A binder for this site on the HD domain protein faces a mixed chemical problem. The helices offer leucines and tyrosines to cover, but charged side chains and polar loops lie close by, and burying those without partners costs energy.

Target sequence: MNTNALVKDTLFKMIRYFGNDVKRINHAMKVHTFAKAIGESETISDNQLQLLEVAAILHDIGIKESERKYNSSSGTHQEIEGPPIARELLSDFQLESEIVDRICYLIGNHHTYSNVDGIDFQILIEADLLVNIFEDSLSEQAIKLLKEKYFKTKAGIVILECMYGVH

Starting nanobody sequence: EVQLVESGGGLVQTGGSLRLSCTASGSISIFYRMGWYRQVPGTQYELVAGIDSRGSTSYEDSVKGRFTISRDNAKNTLYLQMNSLKPEDTGMYYCAGWLLRFLLLSWGQGTQVTVSS

Predicted starting complex, target first:
Amino acid sequence: MNTNALVKDTLFKMIRYFGNDVKRINHAMKVHTFAKAIGESETISDNQLQLLEVAAILHDIGIKESERKYNSSSGTHQEIEGPPIARELLSDFQLESEIVDRICYLIGNHHTYSNVDGIDFQILIEADLLVNIFEDSLSEQAIKLLKEKYFKTKAGIVILECMYGVH
Amino acid sequence: EVQLVESGGGLVQTGGSLRLSCTASGSISIFYRMGWYRQVPGTQYELVAGIDSRGSTSYEDSVKGRFTISRDNAKNTLYLQMNSLKPEDTGMYYCAGWLLRFLLLSWGQGTQVTVSS
């Protein structure tokens, strides 16, 4: 079932939610693309892939509210604010509660690497890191440290090595 | 693993000055941001000062004008110059380095600052 309507509609909801914050929209789109590519290459199930794609699109959805409430975009504040917003945006889709709960869990923990509990979470982290390496202008030494500590999927490692010339 | 080691703490009278140093086991240029935290026992950690890779600085309101954060990439050292010290500045001071804007890589073990009245 391509039934990519869920992913497409989630993308439009994210775009409408961020509005003129083009930088945040572009970040989410890049993370989604990497997460999809890694997930397909790691041959996760179609259901896991769809869940992962939705989580990737929405992973930073809490940053706007975090900045408004706390004058801060810290990872902790984003992780607090993201899940309720994602739950509201997903409410129209009549998804199983377990799926929504998992998406919200990924969003609420996506900067907390000590508790990675599944391949979906691992892929989201790697996709987010691939984008942030460029946005935060990391040095080669920093990229090697990230690879060693946080990259585990074959596809994520191949993409990182190709993009940044690390081995 | 990049290790951070703080030094320069001690006992000082109100109005005095201290300079804290944080020496890294590797290049501090790997950090997107570095900063100093402090903890008064029984309280939460407080970000005192931060400096990013471009040299932009930030300070907690109670230390603005009294504290200056700086770094020396050649020596792989972060500094906190603390002037006009007050008893409420007493605490354990920690150096921290972030690999990404959200990803804390290293904390030091801390250096004690005690400001007597």
């Amino acid at each position: 079932m391509n039934t990519n309507a869920l992913v497409k509609d989630t993308l439009f909801k994210m775009i409408r939610y961020f509005g003129n914050d083009v930088k945040r929209i572009n970040h989410a789109m890049k993370v989604h693309t990497f997460a999809k590519a890694i997930g397909e290459s790691e041959t996760i199930s179609d259901n896991q892939l769809q869940l992962l794609e939705v989580a990737a699109i929405l992973h930073d959805i809490g940053i706007k509210e975090s900045e408004r409430k706390y004058n801060s975009s810290s990872g902790t504040h984003q992780e607090i604010e993201g899940p309720p917003i994602a739950r509201e945006l997903l409410s129209d889709f009549q998804l199983e509660s377990e799926i929504v709960d998992r998406i919200c869990y990924l969003i609420g923990n996506h900067h907390t690497y000590s508790n990675v509990d599944g391949i979906d979470f691992q892929i989201l982290i790697e996709a987010d890191l691939l984008v942030n390496i460029f946005e935060d202008s990391l040095s080669e030494q920093a990229i090697k440290l990230l690879k060693e500590k946080y990259f585990k999927t074959k596809a994520g490692i191949v993409i990182l090595e190709c993009m940044y010339g690390v081995h | 693993e990049v290790q951070l080691v703080e030094s320069g703490g001690g006992l000082v009278q109100t109005g005095g000055s201290l300079r804290l140093s944080c020496t890294a086991s590797g290049s501090i240029s790997i950090f997107y941001r570095m900063g100093w935290y402090r903890q008064v026992p029984g309280t939460q950690y407080e970000l005192v000062a931060g400096i990013d890779s471009r040299g932009s600085t930030s300070y907690e309101d109670s230390v603005k004008g009294r504290f200056t954060i700086s770094r020396d990439n050649a020596k792989n050292t972060l500094y906190l110059q603390m002037n006009s010290l007050k008893p409420e500045d007493t605490g354990m001071y920690y150096c921290a380095g972030w690999l990404l804007r959200f990803l804390l890589l290293s904390w030091g073990q801390g250096t004690q600052v005690t400001v007597s009245s």

Residues are numbered sequentially along each chain, not by an antibody scheme, and every mutation is in the binder. The structures and binding changes described here are computed predictions, not observations. Each trial modifies the incumbent, the best design so far.

## Trial 1: L100F

Q: Is predicted binding diminished by L100F, in CDR3?

A: Yes, greatly. The binder's leucine rests against target N132, D136 and L138, whereas the phenylalanine variant cannot be placed reliably. The rigid ring may be too bulky here. L100 stays.

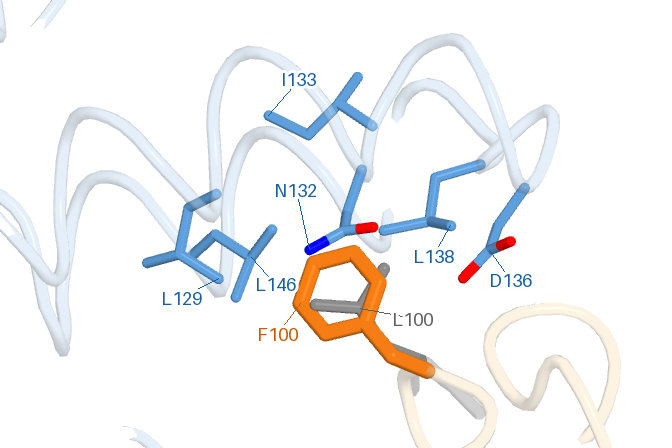
L100F near target N132, D136 and L138, with the old side chain gray, the new one orange and target residues blue. In every panel, a dashed line is a polar contact in that particular model; a bond that most other predictions lack is treated as absent in the text.

## Trial 2: L103Q

Q: Is L103Q, in CDR3, tolerated without loss of predicted affinity?

A: Yes, and predicted affinity even improves. Leucine contacts target Y113 and Y150. Glutamine keeps Y113 and hydrogen-bonds to the backbone of target H111, which leucine's side chain cannot do.

The pose also shifts: binder S29, I30 and Y32 gain contacts with target S139, L145 and L138, respectively, while binder L100 leaves its former partners. The benefit may therefore extend beyond the new bond. L103Q is carried forward.

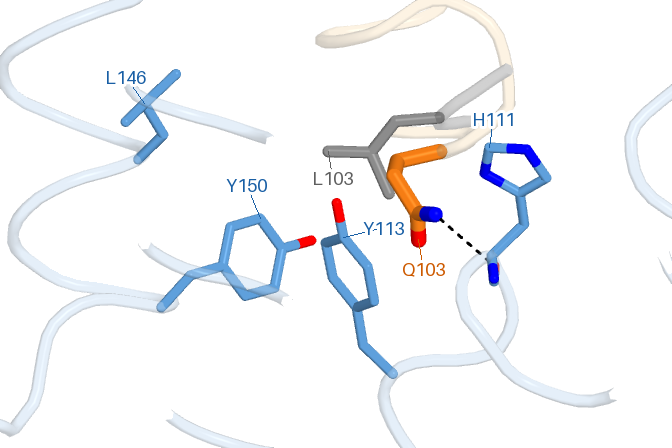
L103Q with target H111, Y113 and Y150.

## Trial 3: L99Y

Q: How should L99Y, in CDR3, rank against the incumbent?

A: Far below it in predicted binding. Leucine sits on a nonpolar helical patch formed by target A142, L145 and L146. Tyrosine yields no dependable pose, perhaps because its large, hydroxyl-tipped ring fits that patch poorly. L99 stays.

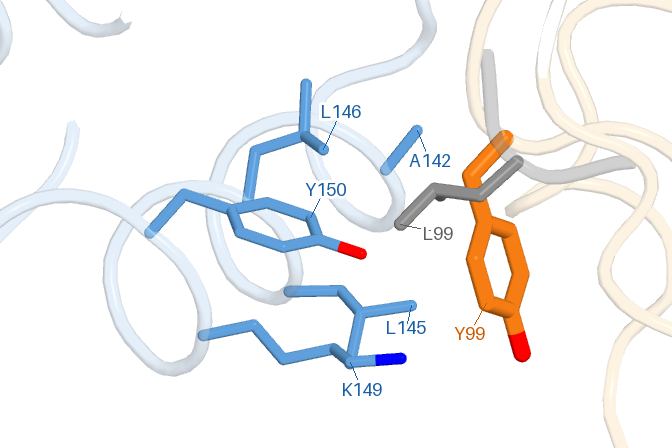
L99Y with target A142, L145 and L146.

## Trial 4: R101P and F102L

Q: Do the CDR3 mutations R101P and F102L together diminish predicted binding?

A: Yes, severely. In the incumbent, R101 forms a salt bridge with target D136, and F102 lies against target S73, S74, G75 and H111. The variant has no convincing placement. Proline removes the charge and constrains the backbone, but this trial cannot apportion blame. Neither mutation is kept.

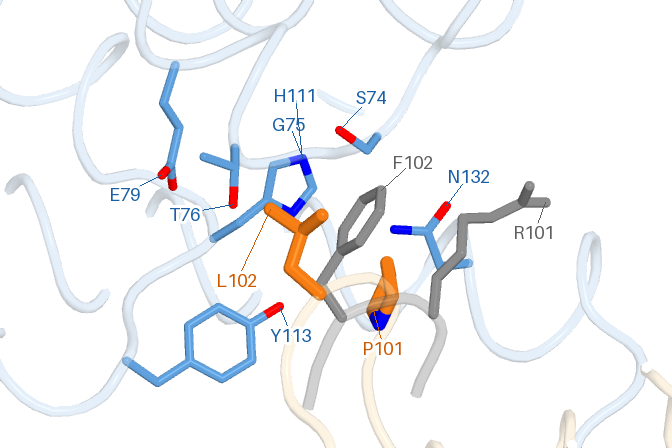
R101P and F102L with target S74, G75, H111 and N132.

## Trial 5: S53N

Q: Is S53N, in CDR2, tolerated without loss of computed affinity?

A: Yes, and computed affinity rises greatly. Serine has no lasting contact, while asparagine hydrogen-bonds to the backbone of target D136 and S137. Its longer amide probably spans a gap that serine cannot. Binder R54 also gains a bond to the backbone of target E135, and binder L100 meets target Y113 and L146. S53N joins the incumbent.

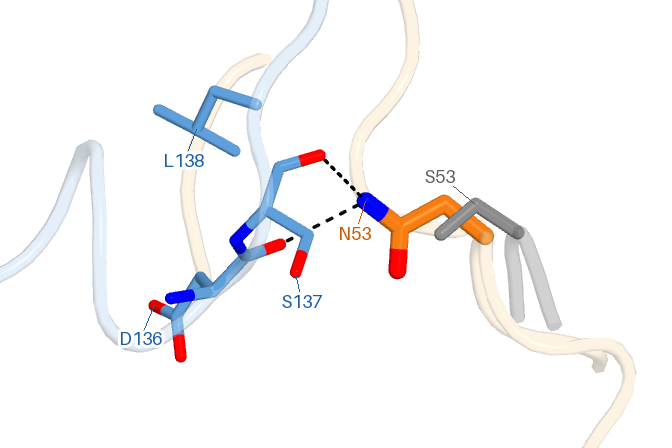
S53N with target D136, S137 and L138.

## Trial 6: Y32S

Q: Where does Y32S, in CDR1, rank against the incumbent?

A: Far below it in modelled binding. Tyrosine covers target D136 and L138, and with serine the complex cannot be modelled with confidence. Serine is probably too small to replace the ring's broad surface. Y32 stays.

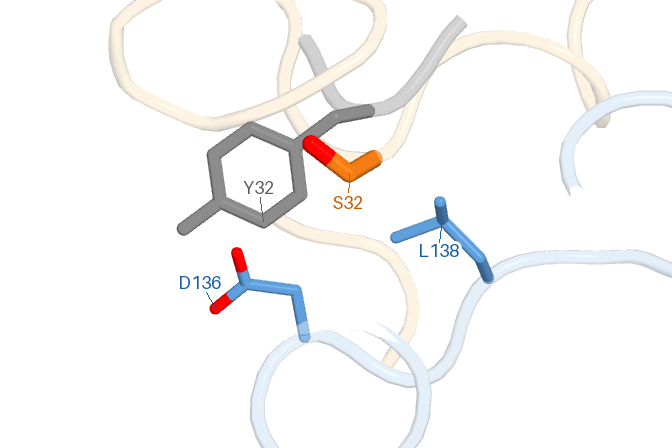
Y32S with target D136 and L138.

## Trial 7: S29N and L100T

Q: Is predicted binding diminished by S29N in CDR1 combined with L100T in CDR3?

A: No, it is predicted to be enhanced. Binder position 29 keeps its backbone hydrogen bond to target S139 but loses a bond to Q141. At binder position 100, leucine touches target Y113, L129, L146 and Y150, while threonine retains only L146. Binder R101 gains packing against target D136.

These changes, mostly losses, do not readily explain the improvement, and neither mutation can take sole credit. Both are carried forward.

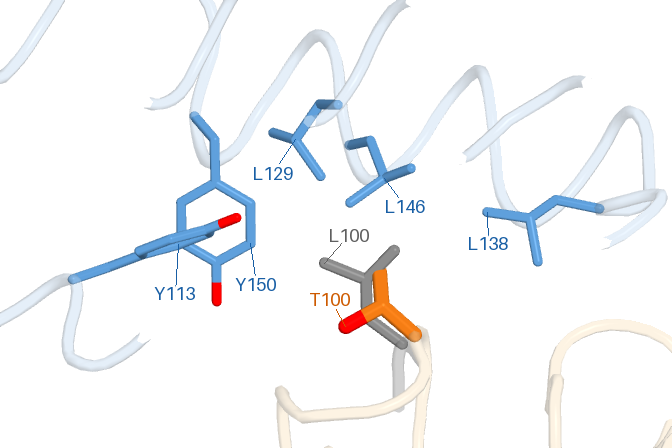
L100T with target Y113, L129, L146 and Y150.

## Trial 8: R101D

Q: Is R101D, in CDR3, tolerated without loss of predicted affinity?

A: No, predicted affinity falls. Arginine lies against target D136 and forms a salt bridge with it, despite being near the positive target K23. Aspartate holds no stable contact. Losing the bridge and facing another acid probably accounts for the decline. R101 stays.

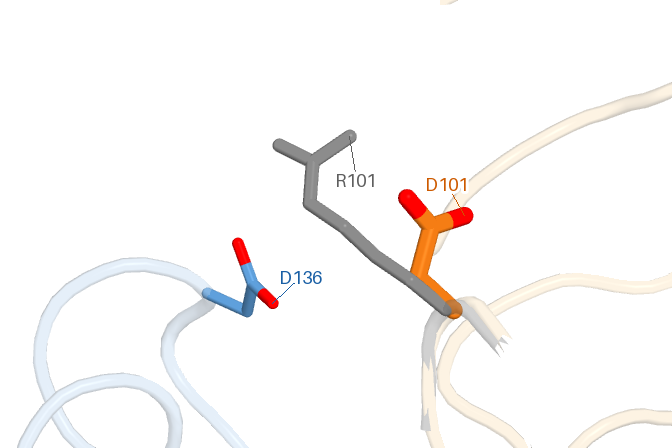
R101D with target D136.

## Trial 9: F102D

Q: How should F102D, in CDR3, rank against the incumbent?

A: About level in predicted binding. Phenylalanine leans on target S74, G75 and H111. Aspartate still touches H111 and hydrogen-bonds to it and to the G75 backbone. Polar bonds seem to compensate for the missing ring. Without a gain, the incumbent keeps F102.

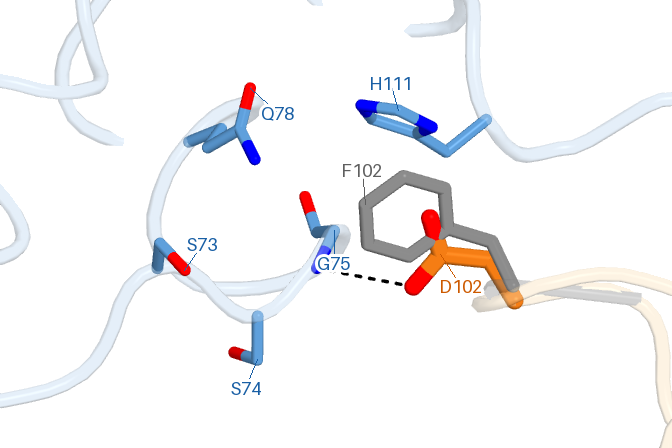
F102D with target S74, G75 and H111.

## Trial 10: F102L

Q: Is modelled binding diminished by F102L alone?

A: Yes, modelled binding weakens. Leucine retains target G75 and H111 but loses S74, although binder R54 gains contact with target D136. Leucine may fall short because it offers this loop neither a flat ring nor a polar group. F102 stays.

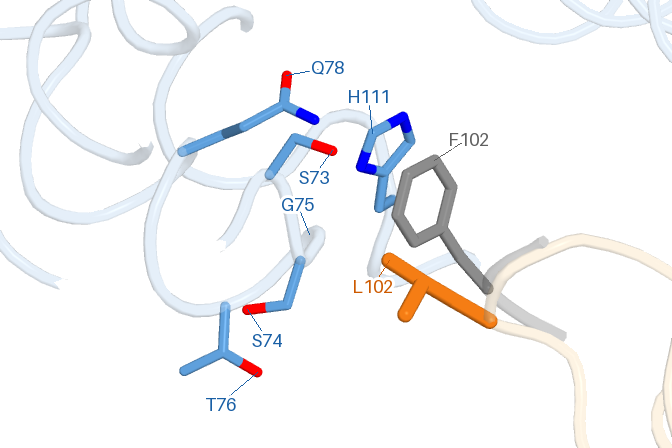
F102L with target S74, G75 and H111.

## Trial 11: Q103W

Q: Can CDR3 take Q103W without loss of predicted affinity?

A: No, the predicted loss is large. Glutamine's bond to the target H111 backbone and its contact with Y113 disappear, and tryptophan lies instead against target L145, L146, K149 and Y150. Binder I30 loses target L145, and binder F102 loses target S74. The added nonpolar surface apparently cannot repay the lost bond and disturbed neighbours. Q103 stays.

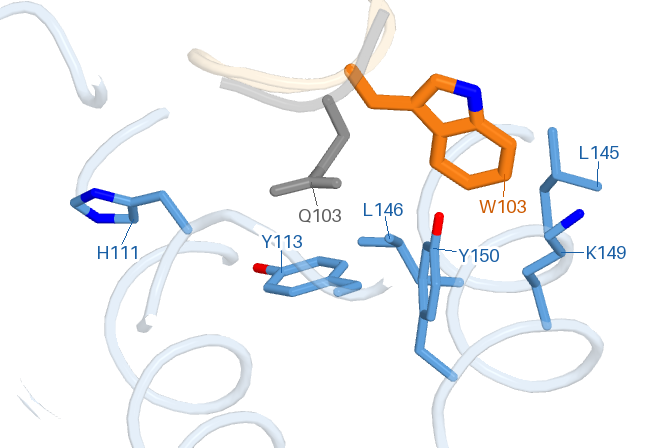
Q103W with target H111, Y113, L145 and Y150.

## Trial 12: I30R

Q: Where does I30R, in CDR1, stand against the incumbent?

A: Far below it in computed binding. Isoleucine fits against target Q141, A142 and L145. Arginine keeps only L145, and binder L105 loses its own contact with that residue. A long, charged chain probably covers this helix less well than a compact, nonpolar one. I30 stays.

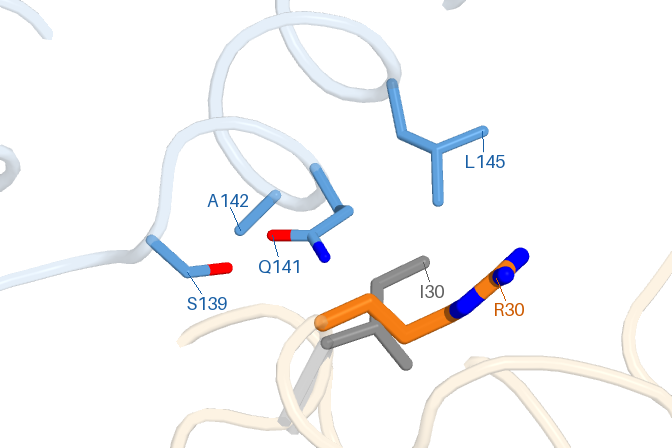
I30R with target Q141, A142 and L145.

## Trial 13: R101K

Q: Is predicted binding diminished by R101K, in CDR3?

A: No, it is predicted to stay about the same. Lysine preserves the salt bridge to target D136, without arginine's packing there or its proximity to target K23. Together with R101D, this suggests that positive charge matters more than exact shape. The incumbent keeps R101.

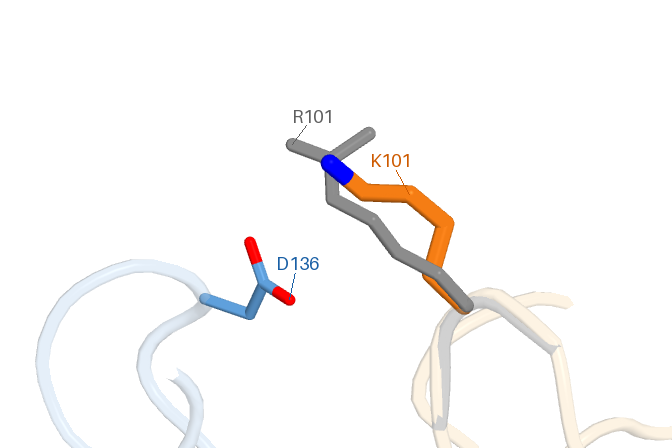
R101K with target D136.

## Trial 14: L99M

Q: Is L99M, in CDR3, tolerated without loss of expected affinity?

A: No, expected affinity drops. Methionine keeps target L145 and L146 and reaches K149 and Y150, but gives up A142. Since tyrosine also fares poorly, leucine's compact, branched shape seems to matter more than reach. L99 stays.

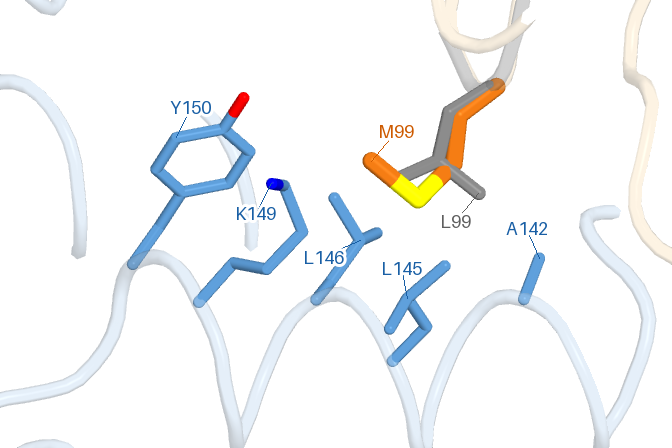
L99M with target A142, L145, L146, K149 and Y150.

## Trial 15: F102S

Q: How should F102S, in CDR3, rank against the incumbent?

A: Roughly level in predicted binding. Serine touches only target H111, giving up S74 and G75. The ring thus appears dispensable, though the contacts do not explain why serine fares better than leucine. A small polar group may be more comfortable beside this loop. F102 is retained.

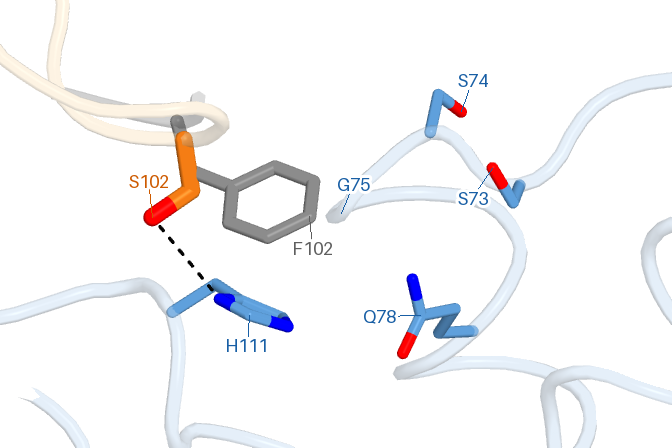
F102S with target S74, G75 and H111.

## Trial 16: Y32K

Q: Is computed binding diminished by Y32K, in CDR1?

A: Yes, sharply. Like tyrosine, lysine touches target D136 and L138, and it adds a hydrogen bond to the D136 backbone, so the contacts alone do not explain the loss. Taken with Y32S, the result suggests a need for the broad, rigid ring. Y32 stays.

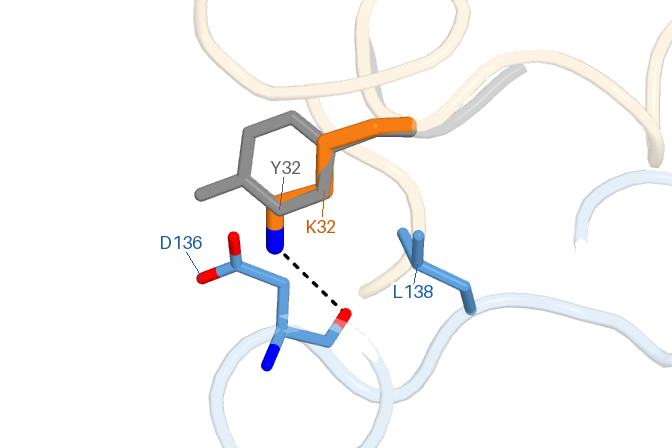
Y32K with target D136 and L138.

## The resulting design

The best design is the incumbent from trial 7, carrying S29N, S53N, L100T and L103Q. Its predicted binding is far better than the starting nanobody's, and its interface is modelled with confidence.

Final sequence: EVQLVESGGGLVQTGGSLRLSCTASGSINIFYRMGWYRQVPGTQYELVAGIDNRGSTSYEDSVKGRFTISRDNAKNTLYLQMNSLKPEDTGMYYCAGWLTRFQLLSWGQGTQVTVSS

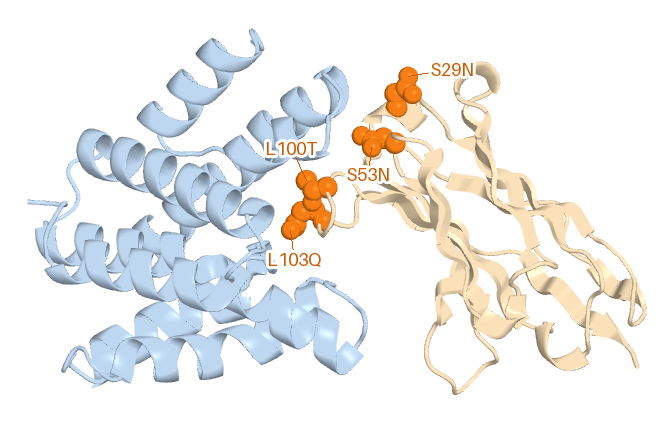
The whole final complex, with the target pale blue, the binder pale orange and side chains that differ from the start as orange spheres.

## What this target wants

The predictions favor branched, nonpolar side chains at binder positions 30 and 99, against the target helix bearing A142 and L145, and a tyrosine at 32 over target D136 and L138. Around these, they favor amides that reach the target's backbone: binder N53 to D136 and S137, and binder Q103 to H111. Binder position 101 does best with arginine or lysine facing target D136.

Binder position 102 is more permissive, accepting phenylalanine, aspartate or serine, though leucine fares worse. Binder N29 and T100 are supported only as a pair. The predictions argue against large aromatics at binder positions 99, 100 and 103, methionine at 99, arginine at 30, serine or lysine at 32, and aspartate at 101.